# Side-chain preferences at a nanobody interface with a DUF4783 protein

The target is a DUF4783 domain-containing protein from unclassified Bacteroidota: MGFTQTQTIPPVIINALKVGNAAELAKNFNTEVELVILETEEVYSKAQSEIILKDFFAKNKPNDFKILHQGGKEDSKYGIGNLSTSNNVFRVYFLLKMKNEKLLIHQLRIEDNDE

The starting binder is a 126-residue nanobody: EVQLVESGGGLVQPGGSLRLSCAASGRTSRTLAMAWFRQAPGQEREFVAGIDWFLGDILYADSVRGRFTNSRDNSKNTLYLQMNSLRAEDTAVYYCAATTTVVEDLAKILGYVNYWGQGTLVTVSS

This is the structural model for those sequences.
Amino acid sequence: MGFTQTQTIPPVIINALKVGNAAELAKNFNTEVELVILETEEVYSKAQSEIILKDFFAKNKPNDFKILHQGGKEDSKYGIGNLSTSNNVFRVYFLLKMKNEKLLIHQLRIEDNDE
Amino acid sequence: EVQLVESGGGLVQPGGSLRLSCAASGRTSRTLAMAWFRQAPGQEREFVAGIDWFLGDILYADSVRGRFTNSRDNSKNTLYLQMNSLRAEDTAVYYCAATTTVVEDLAKILGYVNYWGQGTLVTVSS
């Protein structure tokens, strides 16, 4: 029985969020990514998404990222977590989809956790 | 918190079309899924169409599939329901609903609804 396909959220994504490494995070982006940053929602290229996240992390320097919930199917995973930063704790949602045997980020949402 | 206001209801003849709008306001980035429900007199509220903005799932009730379409206005926080080929049995008050939780199965969205609109009446009659 060749049963080895319990896909998990790649640790590299979790660590990149935890330390605010936009370049490392972007290595896991799809060619186009839907970004919902606070109240701004748009589809960007991988390169544009990296720039936007680099700016976000520069203004909100992460010091921890803690997964609250994850789920999905073999070819589509999602995670929800709290990103602790210098200014605020943000709720982060990310959606991964399988492409060429690799889970890539198709959507990333960051919202204030202060309501 | 999120406020939902439906509009676009009215009287239409069988075979006609209407476009319903659900204008969302408040912290709308927190809504992860939205749906349309409808309720005819003496009936339970029934699911019509749902869309999950996060997971990307779309579901239509069998009775409306092929006739109704959800769409969104990116600049205005408005969910539309385009209703074509309307029938007498489509007569109902239509409600917009929104969730702030991930709903993996849109068929079960009713149990996760956080916000409801006030409803808009659609009457299909000759």
């Amino acid at each position: 029985m060749g049963f080895t396909q319990t896909q998990t959220i790649p640790p590299v994504i979790i660590n990149a969020l935890k330390v605010g490494n936009a370049a490392e995070l972007a290595k896991n982006f799809n060619t186009e990514v839907e970004l919902v940053i606070l109240e701004t929602e748009e589809v960007y290229s991988k390169a544009q998404s990296e720039i936007i996240l680099k700016d976000f992390f520069a203004k909100n320097k992460p010091n921890d990222f803690k997964i609250l919930h994850q789920g999905g199917k073999e070819d589509s995973k999602y995670g929800i977590g709290n990103l602790s930063t210098s200014n605020n704790v943000f709720r982060v949602y990310f959606l991964l989809k399988m492409k060429n045997e690799k889970l890539l980020i198709h959507q990333l949402r960051i919202e204030d956790n202060d309501e | 918190e999120v406020q939902l206001v439906e509009s676009g209801g009215g009287l239409v003849q069988p075979g006609g079309s209407l476009r319903l709008s659900c204008a969302a306001s408040g912290r709308t980035s927190r809504t992860l899924a939205m749906a349309w429900f409808r309720q005819a007199p003496g009936q339970e509220r029934e699911f019509v169409a749902g869309i999950d903005w996060f997971l990307g799932d779309i579901l239509y009730a069998d009775s409306v599939r092929g006739r109704f379409t959800n769409s969104r206005d990116n600049s205005k926080n408005t969910l539309y329901l385009q209703m074509n080929s309307l029938r007498a049995e489509d007569t109902a008050v239509y409600y917009c609903a929104a969730t702030t939780t991930v709903v993996e199965d849109l068929a079960k969205i009713l149990g996760y609804v956080n916000y409801w609109g006030q409803g808009t009446l659609v009457t299909v009659s000759s």

The site lies mainly on the target's strands, where Tyr78, Tyr93, Phe94 and Leu95 form a hydrophobic patch beside Gln107 and Arg109. The target also presents acidic side chains, including Glu39, Glu41, Glu111, Asp112 and Asp114. Numbering is sequential along each chain and follows no antibody scheme.

All structures and binding changes here are computed, not measured in the laboratory. Each mutant is made from, and compared with, the best design so far, called the parent sequence.

## CDR1 and the hydrophobic patch

The first mutant, Arg27Ile + Ser29Gly, alters two CDR1 residues. Arg27 forms a salt bridge with target Asp114, while Ser29 hydrogen-bonds to target Leu38, Glu39 and Arg109. The predicted interface is likely worse than that of the parent sequence. No reliable pose emerges, but lost polar contacts and a more flexible loop are plausible causes.

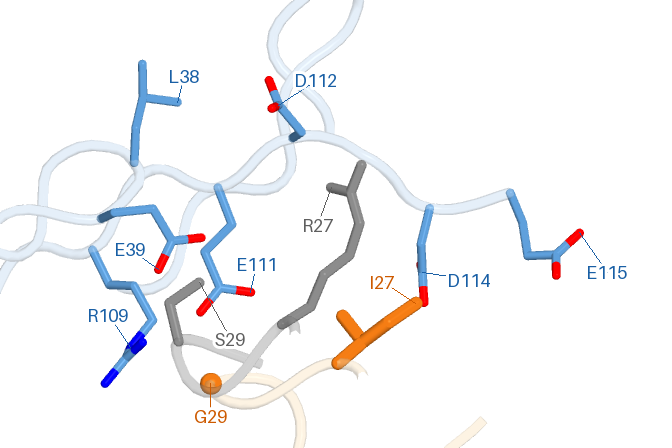
Arg27Ile + Ser29Gly, with old side chains in gray, new ones in orange, and target residues including Glu39, Arg109 and Asp114 in blue. Only one of the repeated predictions is pictured each time, with dashes for its possible hydrogen bonds; the description keeps to bonds found in a majority of the models.

Leu32Trp + Phe54Trp enlarges two hydrophobic residues. Leu32 rests against target Tyr93 and Arg109, and Phe54, in CDR2, contacts the whole patch along with target Gln107 and Arg109. We would expect this mutant to bind more weakly than the parent sequence. Its placement is uncertain, and the site may lack room for one or both indole rings.

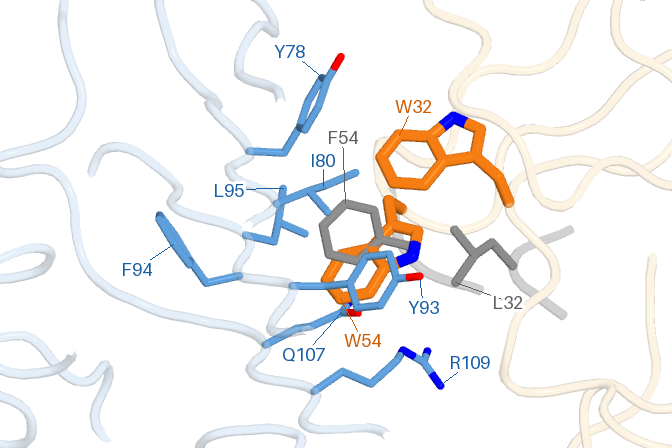
Leu32Trp + Phe54Trp beside target Tyr78, Tyr93, Leu95 and Arg109.

Phe54Thr + Leu55Trp removes the phenyl ring from the patch and puts an aromatic residue in place of Leu55, which lies against target Tyr78. The model expects binding to fall sharply. It finds no dependable pose, which suggests that a neighbouring ring cannot stand in for Phe54.

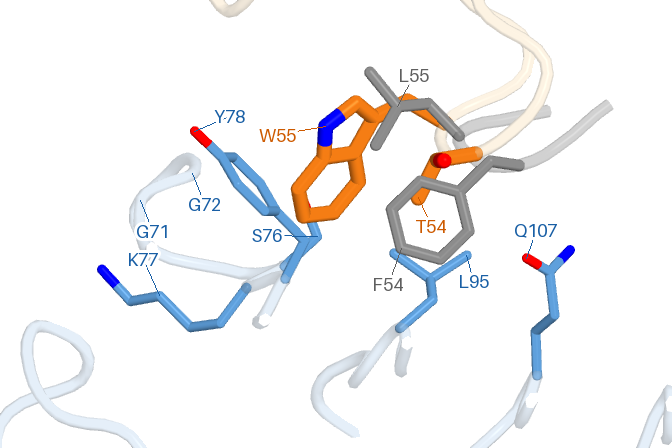
Phe54Thr + Leu55Trp near target Tyr78, Leu95 and Gln107.

Thr31Ile + Phe54Tyr replaces a CDR1 threonine that grazes target Arg109 and adds a hydroxyl to the ring on the patch. With the parent sequence as the baseline, the pair lowers predicted affinity. The bound arrangement is unresolved, although burying a hydroxyl among hydrophobic residues could be costly.

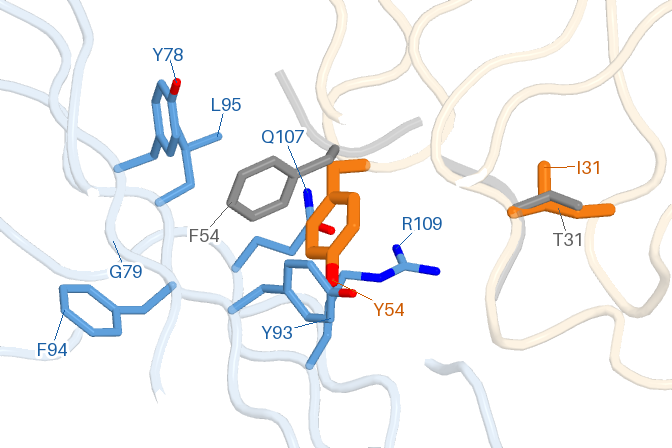
Thr31Ile + Phe54Tyr laid onto the earlier design's pose, with target Tyr78, Tyr93, Phe94 and Leu95.

## CDR2 and its surroundings

Asp52Asn neutralises a CDR2 residue that has no lasting contact with the target. In the prediction, it probably leaves the nanobody binding much more tightly, and the mutant becomes the parent sequence. Asn52 makes no steady contact either. Elsewhere, binder Ser29 and Val102 gain packing against target Glu39 and Tyr93, respectively, while binder Arg30 and Phe54 lose it against target Glu111 and Arg109. These shifts do not explain so large a gain. Removing the charge may settle the loop or ease its approach to an acidic surface.

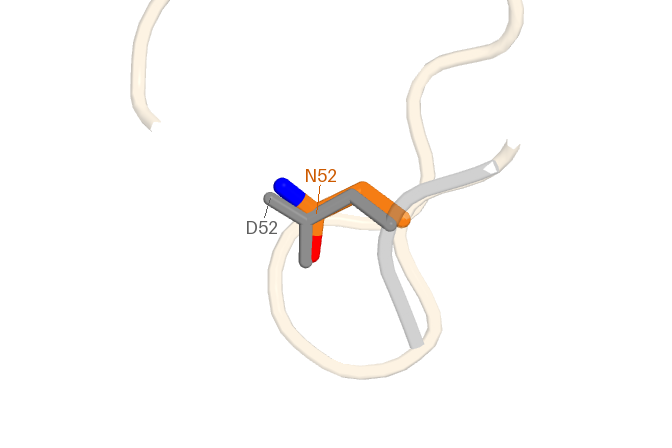
Asp52Asn, with no target residue close enough to be drawn.

Leu32Lys + Phe54Gly puts a charge where leucine meets target Tyr93 and Arg109, and deletes the side chain covering the patch. The modelled interface is likely far worse than that of the parent sequence. No convincing pose is found, presumably because the patch is left bare and the lysine would approach a like charge.

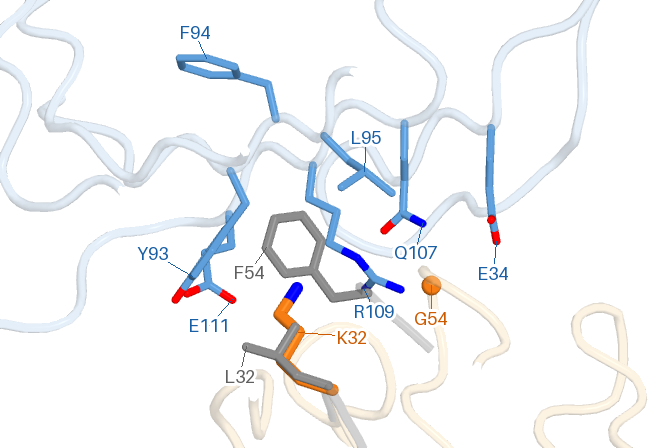
Leu32Lys + Phe54Gly laid onto the earlier design's pose, with target Tyr93, Leu95, Arg109 and Glu111.

In Thr31Ile + Trp53Lys, the outgoing threonine only brushes target Arg109, and the tryptophan hydrogen-bonds through its backbone to target Gln107. We would expect stronger binding than from the parent sequence, and both swaps are carried forward. Ile31 remains peripheral. Lys53 keeps the backbone bond and adds a salt bridge to target Glu41, which may outweigh its closeness to the positive target Arg109, although this mutant does not separate the two swaps.

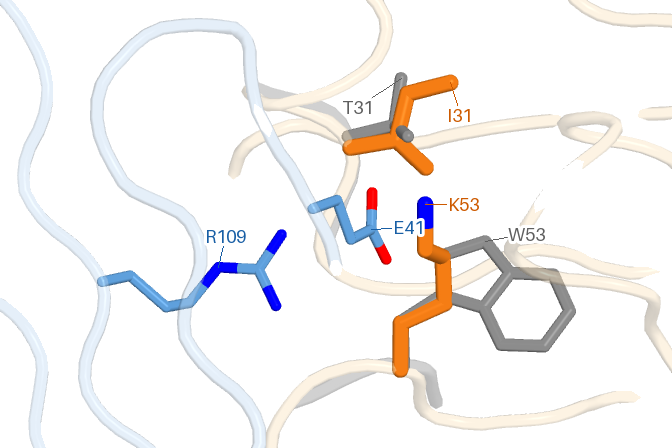
Thr31Ile + Trp53Lys with target Glu41 and Arg109.

## CDR3 and the margins of CDR1

Leu110Gly + Asn114Ser changes two CDR3 residues, neither in sustained contact with the target. The model expects binding to hold, and the parent sequence is retained. The new residues also make no steady contact, consistent with tolerant positions outside the interface.

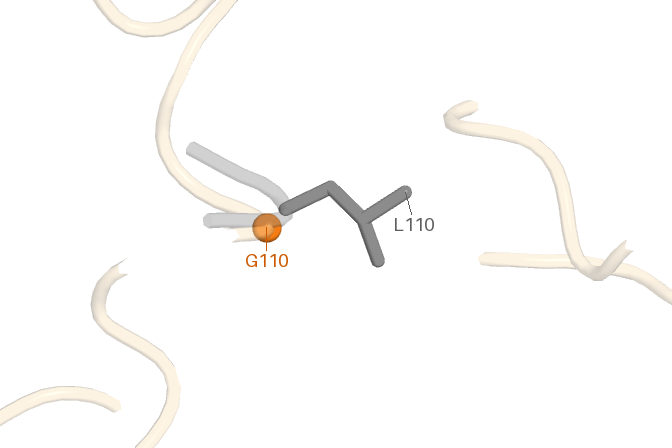
Leu110Gly, with no target residue within drawing distance.

Ile31Gly removes a side chain that just reaches target Arg109. Relative to the parent sequence, it greatly lowers predicted affinity. The glancing contact persists, but binder Lys53 loses its salt bridge to target Glu41. Ile31 may therefore support the shape of the binding loops in a way that flexible glycine cannot.

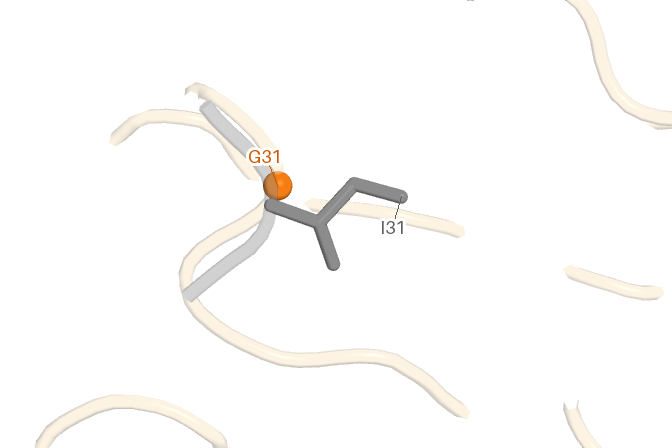
Ile31Gly, with no target residue near enough to show.

Thr28Val + Ile31Tyr exchanges residues in slight contact with target Glu39 and Arg109, respectively. As modelled, it probably leaves the nanobody binding less tightly. Both contacts remain slight and offer no explanation, though tyrosine might fit the loop less well than isoleucine.

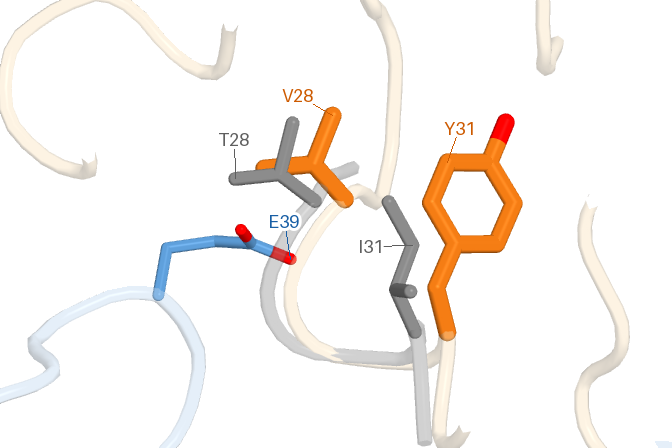
Thr28Val + Ile31Tyr with target Glu39.

Gly26Phe + Glu104Arg involves two loops. Gly26 in CDR1 skims target Glu39, while Glu104 in CDR3 lies against target Tyr78 and hydrogen-bonds to it. The computed interface is likely worse than that of the parent sequence. Phe26 finds no stable partner and Arg104 scarcely reaches the tyrosine, so the lost CDR3 contact is a reasonable explanation.

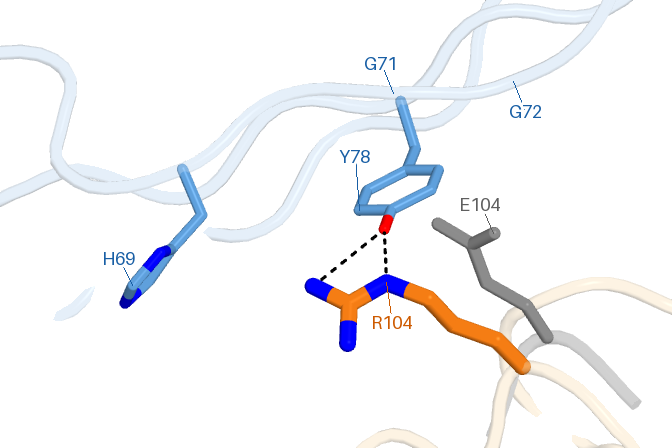
Glu104Arg near target His69, Gly71, Gly72 and Tyr78.

## The surface around target Glu39 and Glu41

Ser29Asn + Leu55Lys replaces the serine bonded to target Leu38, Glu39 and Arg109, and the leucine resting on target Tyr78. We would expect far weaker binding than from the parent sequence. Asn29 keeps the bonds to target Leu38 and Arg109 but loses Glu39, and Lys55 leaves the tyrosine for faint contact with target Leu95 and Lys97. Binder Phe54 gains packing against target Gln107, while binder Val102 parts from target Tyr93. The pair appears to loosen both the acidic and aromatic sides of the interface.

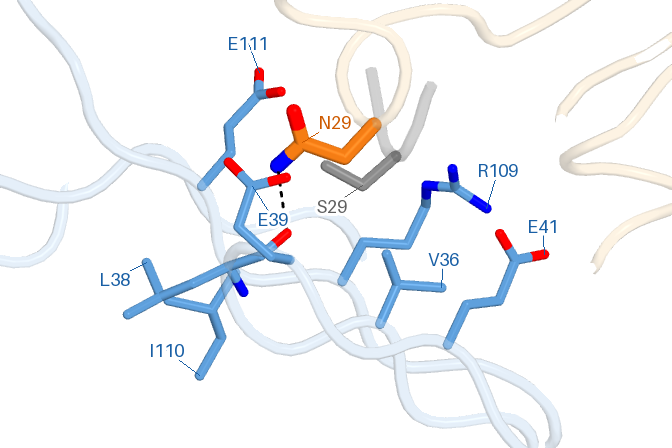
Ser29Asn among target Val36, Leu38, Glu39 and Arg109.

Lys53Arg + Thr101Glu swaps the lysine paired with target Glu41 and a CDR3 threonine with no regular target partner. The model expects binding to stay level, so neither swap is adopted. Arg53 reproduces the lysine's contacts and Glu101 remains unengaged, suggesting that either basic residue serves at position 53.

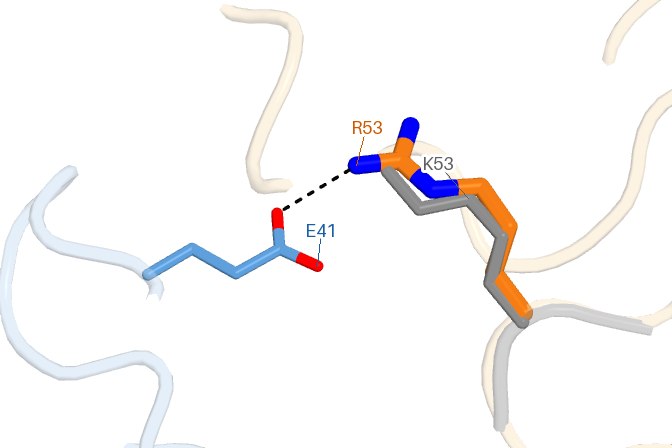
Lys53Arg with target Glu41.

Lys53Trp + Thr99Ser returns that salt-bridging lysine to tryptophan and trims another CDR3 threonine without steady target contact. Against the parent sequence, it lowers predicted affinity. Trp53 retains the backbone bond to target Gln107 but cannot form the bridge to target Glu41. This supports a role for positive charge, though an effect of Ser99 is not excluded.

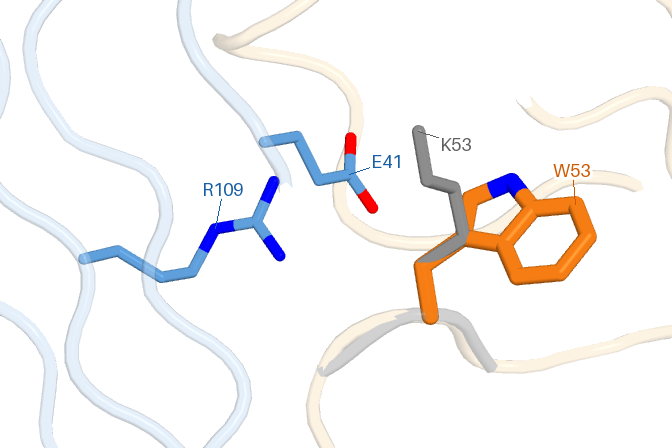
Lys53Trp with target Glu41 and Arg109.

Ser29Val + Leu110Gly replaces the serine that hydrogen-bonds to target Leu38, Glu39 and Arg109, and repeats the swap at a non-contacting CDR3 position. By prediction, it probably leaves the nanobody binding more tightly, and both swaps enter the parent sequence. Val29 trades the side-chain hydrogen bonds for packing against target Val36 and Glu39, keeping its backbone bond to target Arg109. Binder Arg27 gains a salt bridge to target Asp112, and binder Phe54 settles against target Gln107. Valine's compact hydrophobic fit is a plausible cause, since the earlier pair containing Leu110Gly is neutral, but neither swap is tested alone.

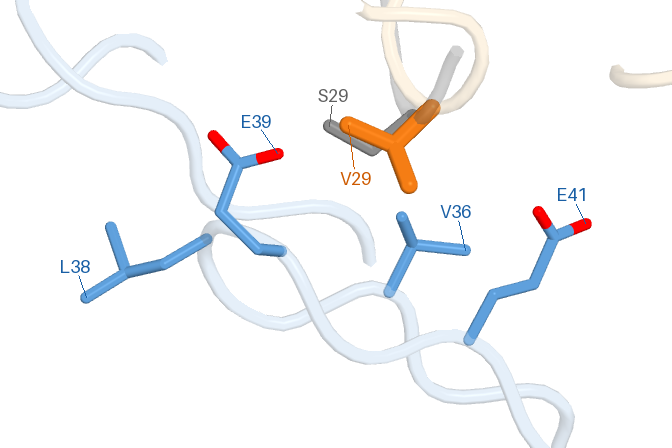
Ser29Val beside target Val36, Leu38, Glu39 and Glu41.

## Either side of target Arg109

Ile31Val + Leu32Arg shortens the residue grazing target Arg109 and replaces the leucine lying against target Tyr93 and Arg109. The predicted interface is likely far worse than that of the parent sequence. Val31 has no steady contact. Arg32 lies against and hydrogen-bonds to target Tyr93 and forms a salt bridge with target Glu111, but sits close to target Arg109. Repulsion and the cost of burying a charge may outweigh these new bonds, and valine may support the loop less well.

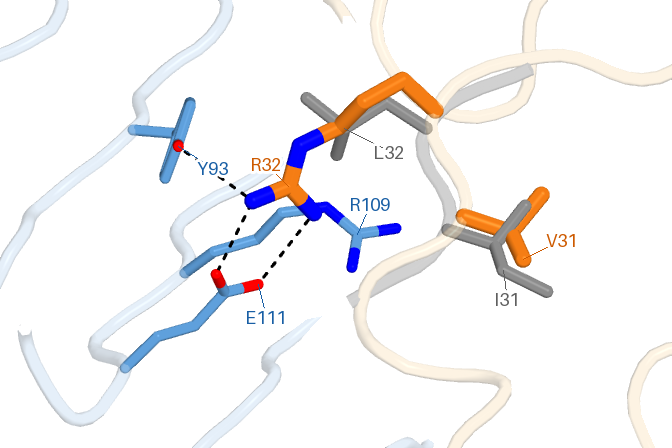
Ile31Val + Leu32Arg with target Tyr93, Arg109 and Glu111.

In Arg27Tyr + Val29Ile, the outgoing arginine forms salt bridges with target Glu39 and Asp112, and the valine nestles against target Val36 and Glu39. We would expect weaker binding than from the parent sequence. Tyr27 only brushes the two acids, and Ile29 keeps its contact with target Val36 and its backbone bond but loses target Glu39. These losses seem to exceed any benefit from binder Phe54 regaining contact with target Arg109.

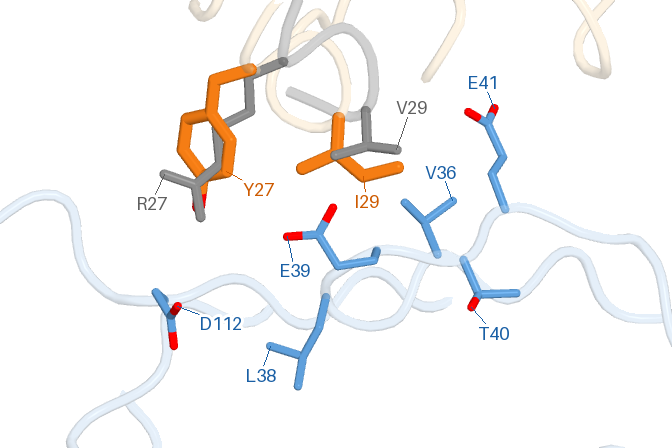
Arg27Tyr + Val29Ile near target Val36, Glu39 and Asp112.

Phe54Tyr, on its own, adds a hydroxyl to the ring contacting the patch and target Gln107. The model expects binding to fall steeply. No trustworthy pose remains to show why, but the patch may offer the hydroxyl neither room nor a hydrogen-bond partner.

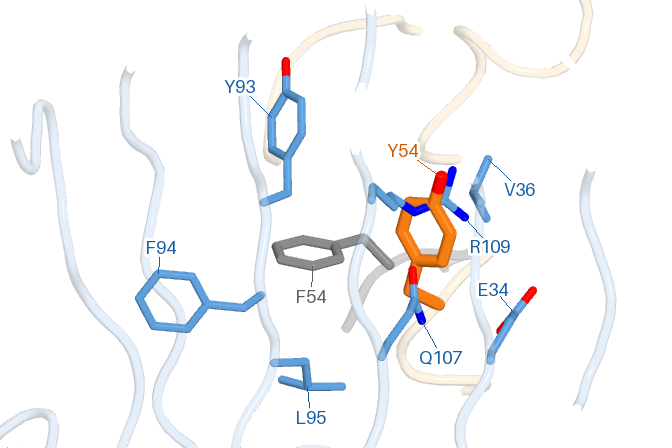
Phe54Tyr laid onto the earlier design's pose, with target Tyr93, Phe94, Leu95 and Gln107.

## The interface as a whole

The best design carries Ser29Val + Thr31Ile + Asp52Asn + Trp53Lys + Leu110Gly. Its interface is confidently modelled, and it is predicted to bind far better than the starting nanobody.

Its sequence is: EVQLVESGGGLVQPGGSLRLSCAASGRTVRILAMAWFRQAPGQEREFVAGINKFLGDILYADSVRGRFTNSRDNSKNTLYLQMNSLRAEDTAVYYCAATTTVVEDLAKIGGYVNYWGQGTLVTVSS

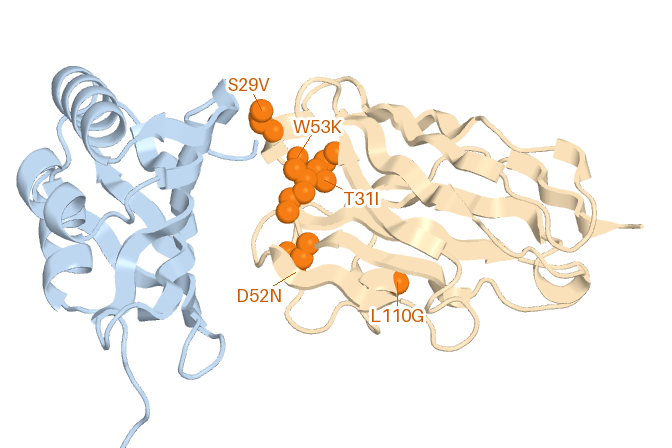
The final complex, with the target in pale blue, the binder in pale orange and side chains that differ from the start as orange spheres.

The predictions favour a hydrophobic centre built on binder Phe54, with Leu32 against target Tyr93 and Arg109 and Leu55 against target Tyr78. CDR3 extends this surface through Val102, which meets target Tyr78, Ile80 and Tyr93, and Glu104, which hydrogen-bonds to target Tyr78. Around the centre, they favour basic binder residues facing target acids: Arg27 with Glu39 and Asp112, Arg30 with Glu111 and Asp114, and lysine or arginine at 53 with Glu41. In the binder, compact valine appears to suit position 29, while Ile31 and neutral Asn52 matter despite little or no direct contact.

The predictions disfavour aspartate at binder position 52, glycine at 31 and even the conservative tyrosine at 54. On the less certain evidence of paired swaps, they also argue against other replacements for Phe54, bulky or positive residues at 32 and 55, and giving up Arg27 or Glu104.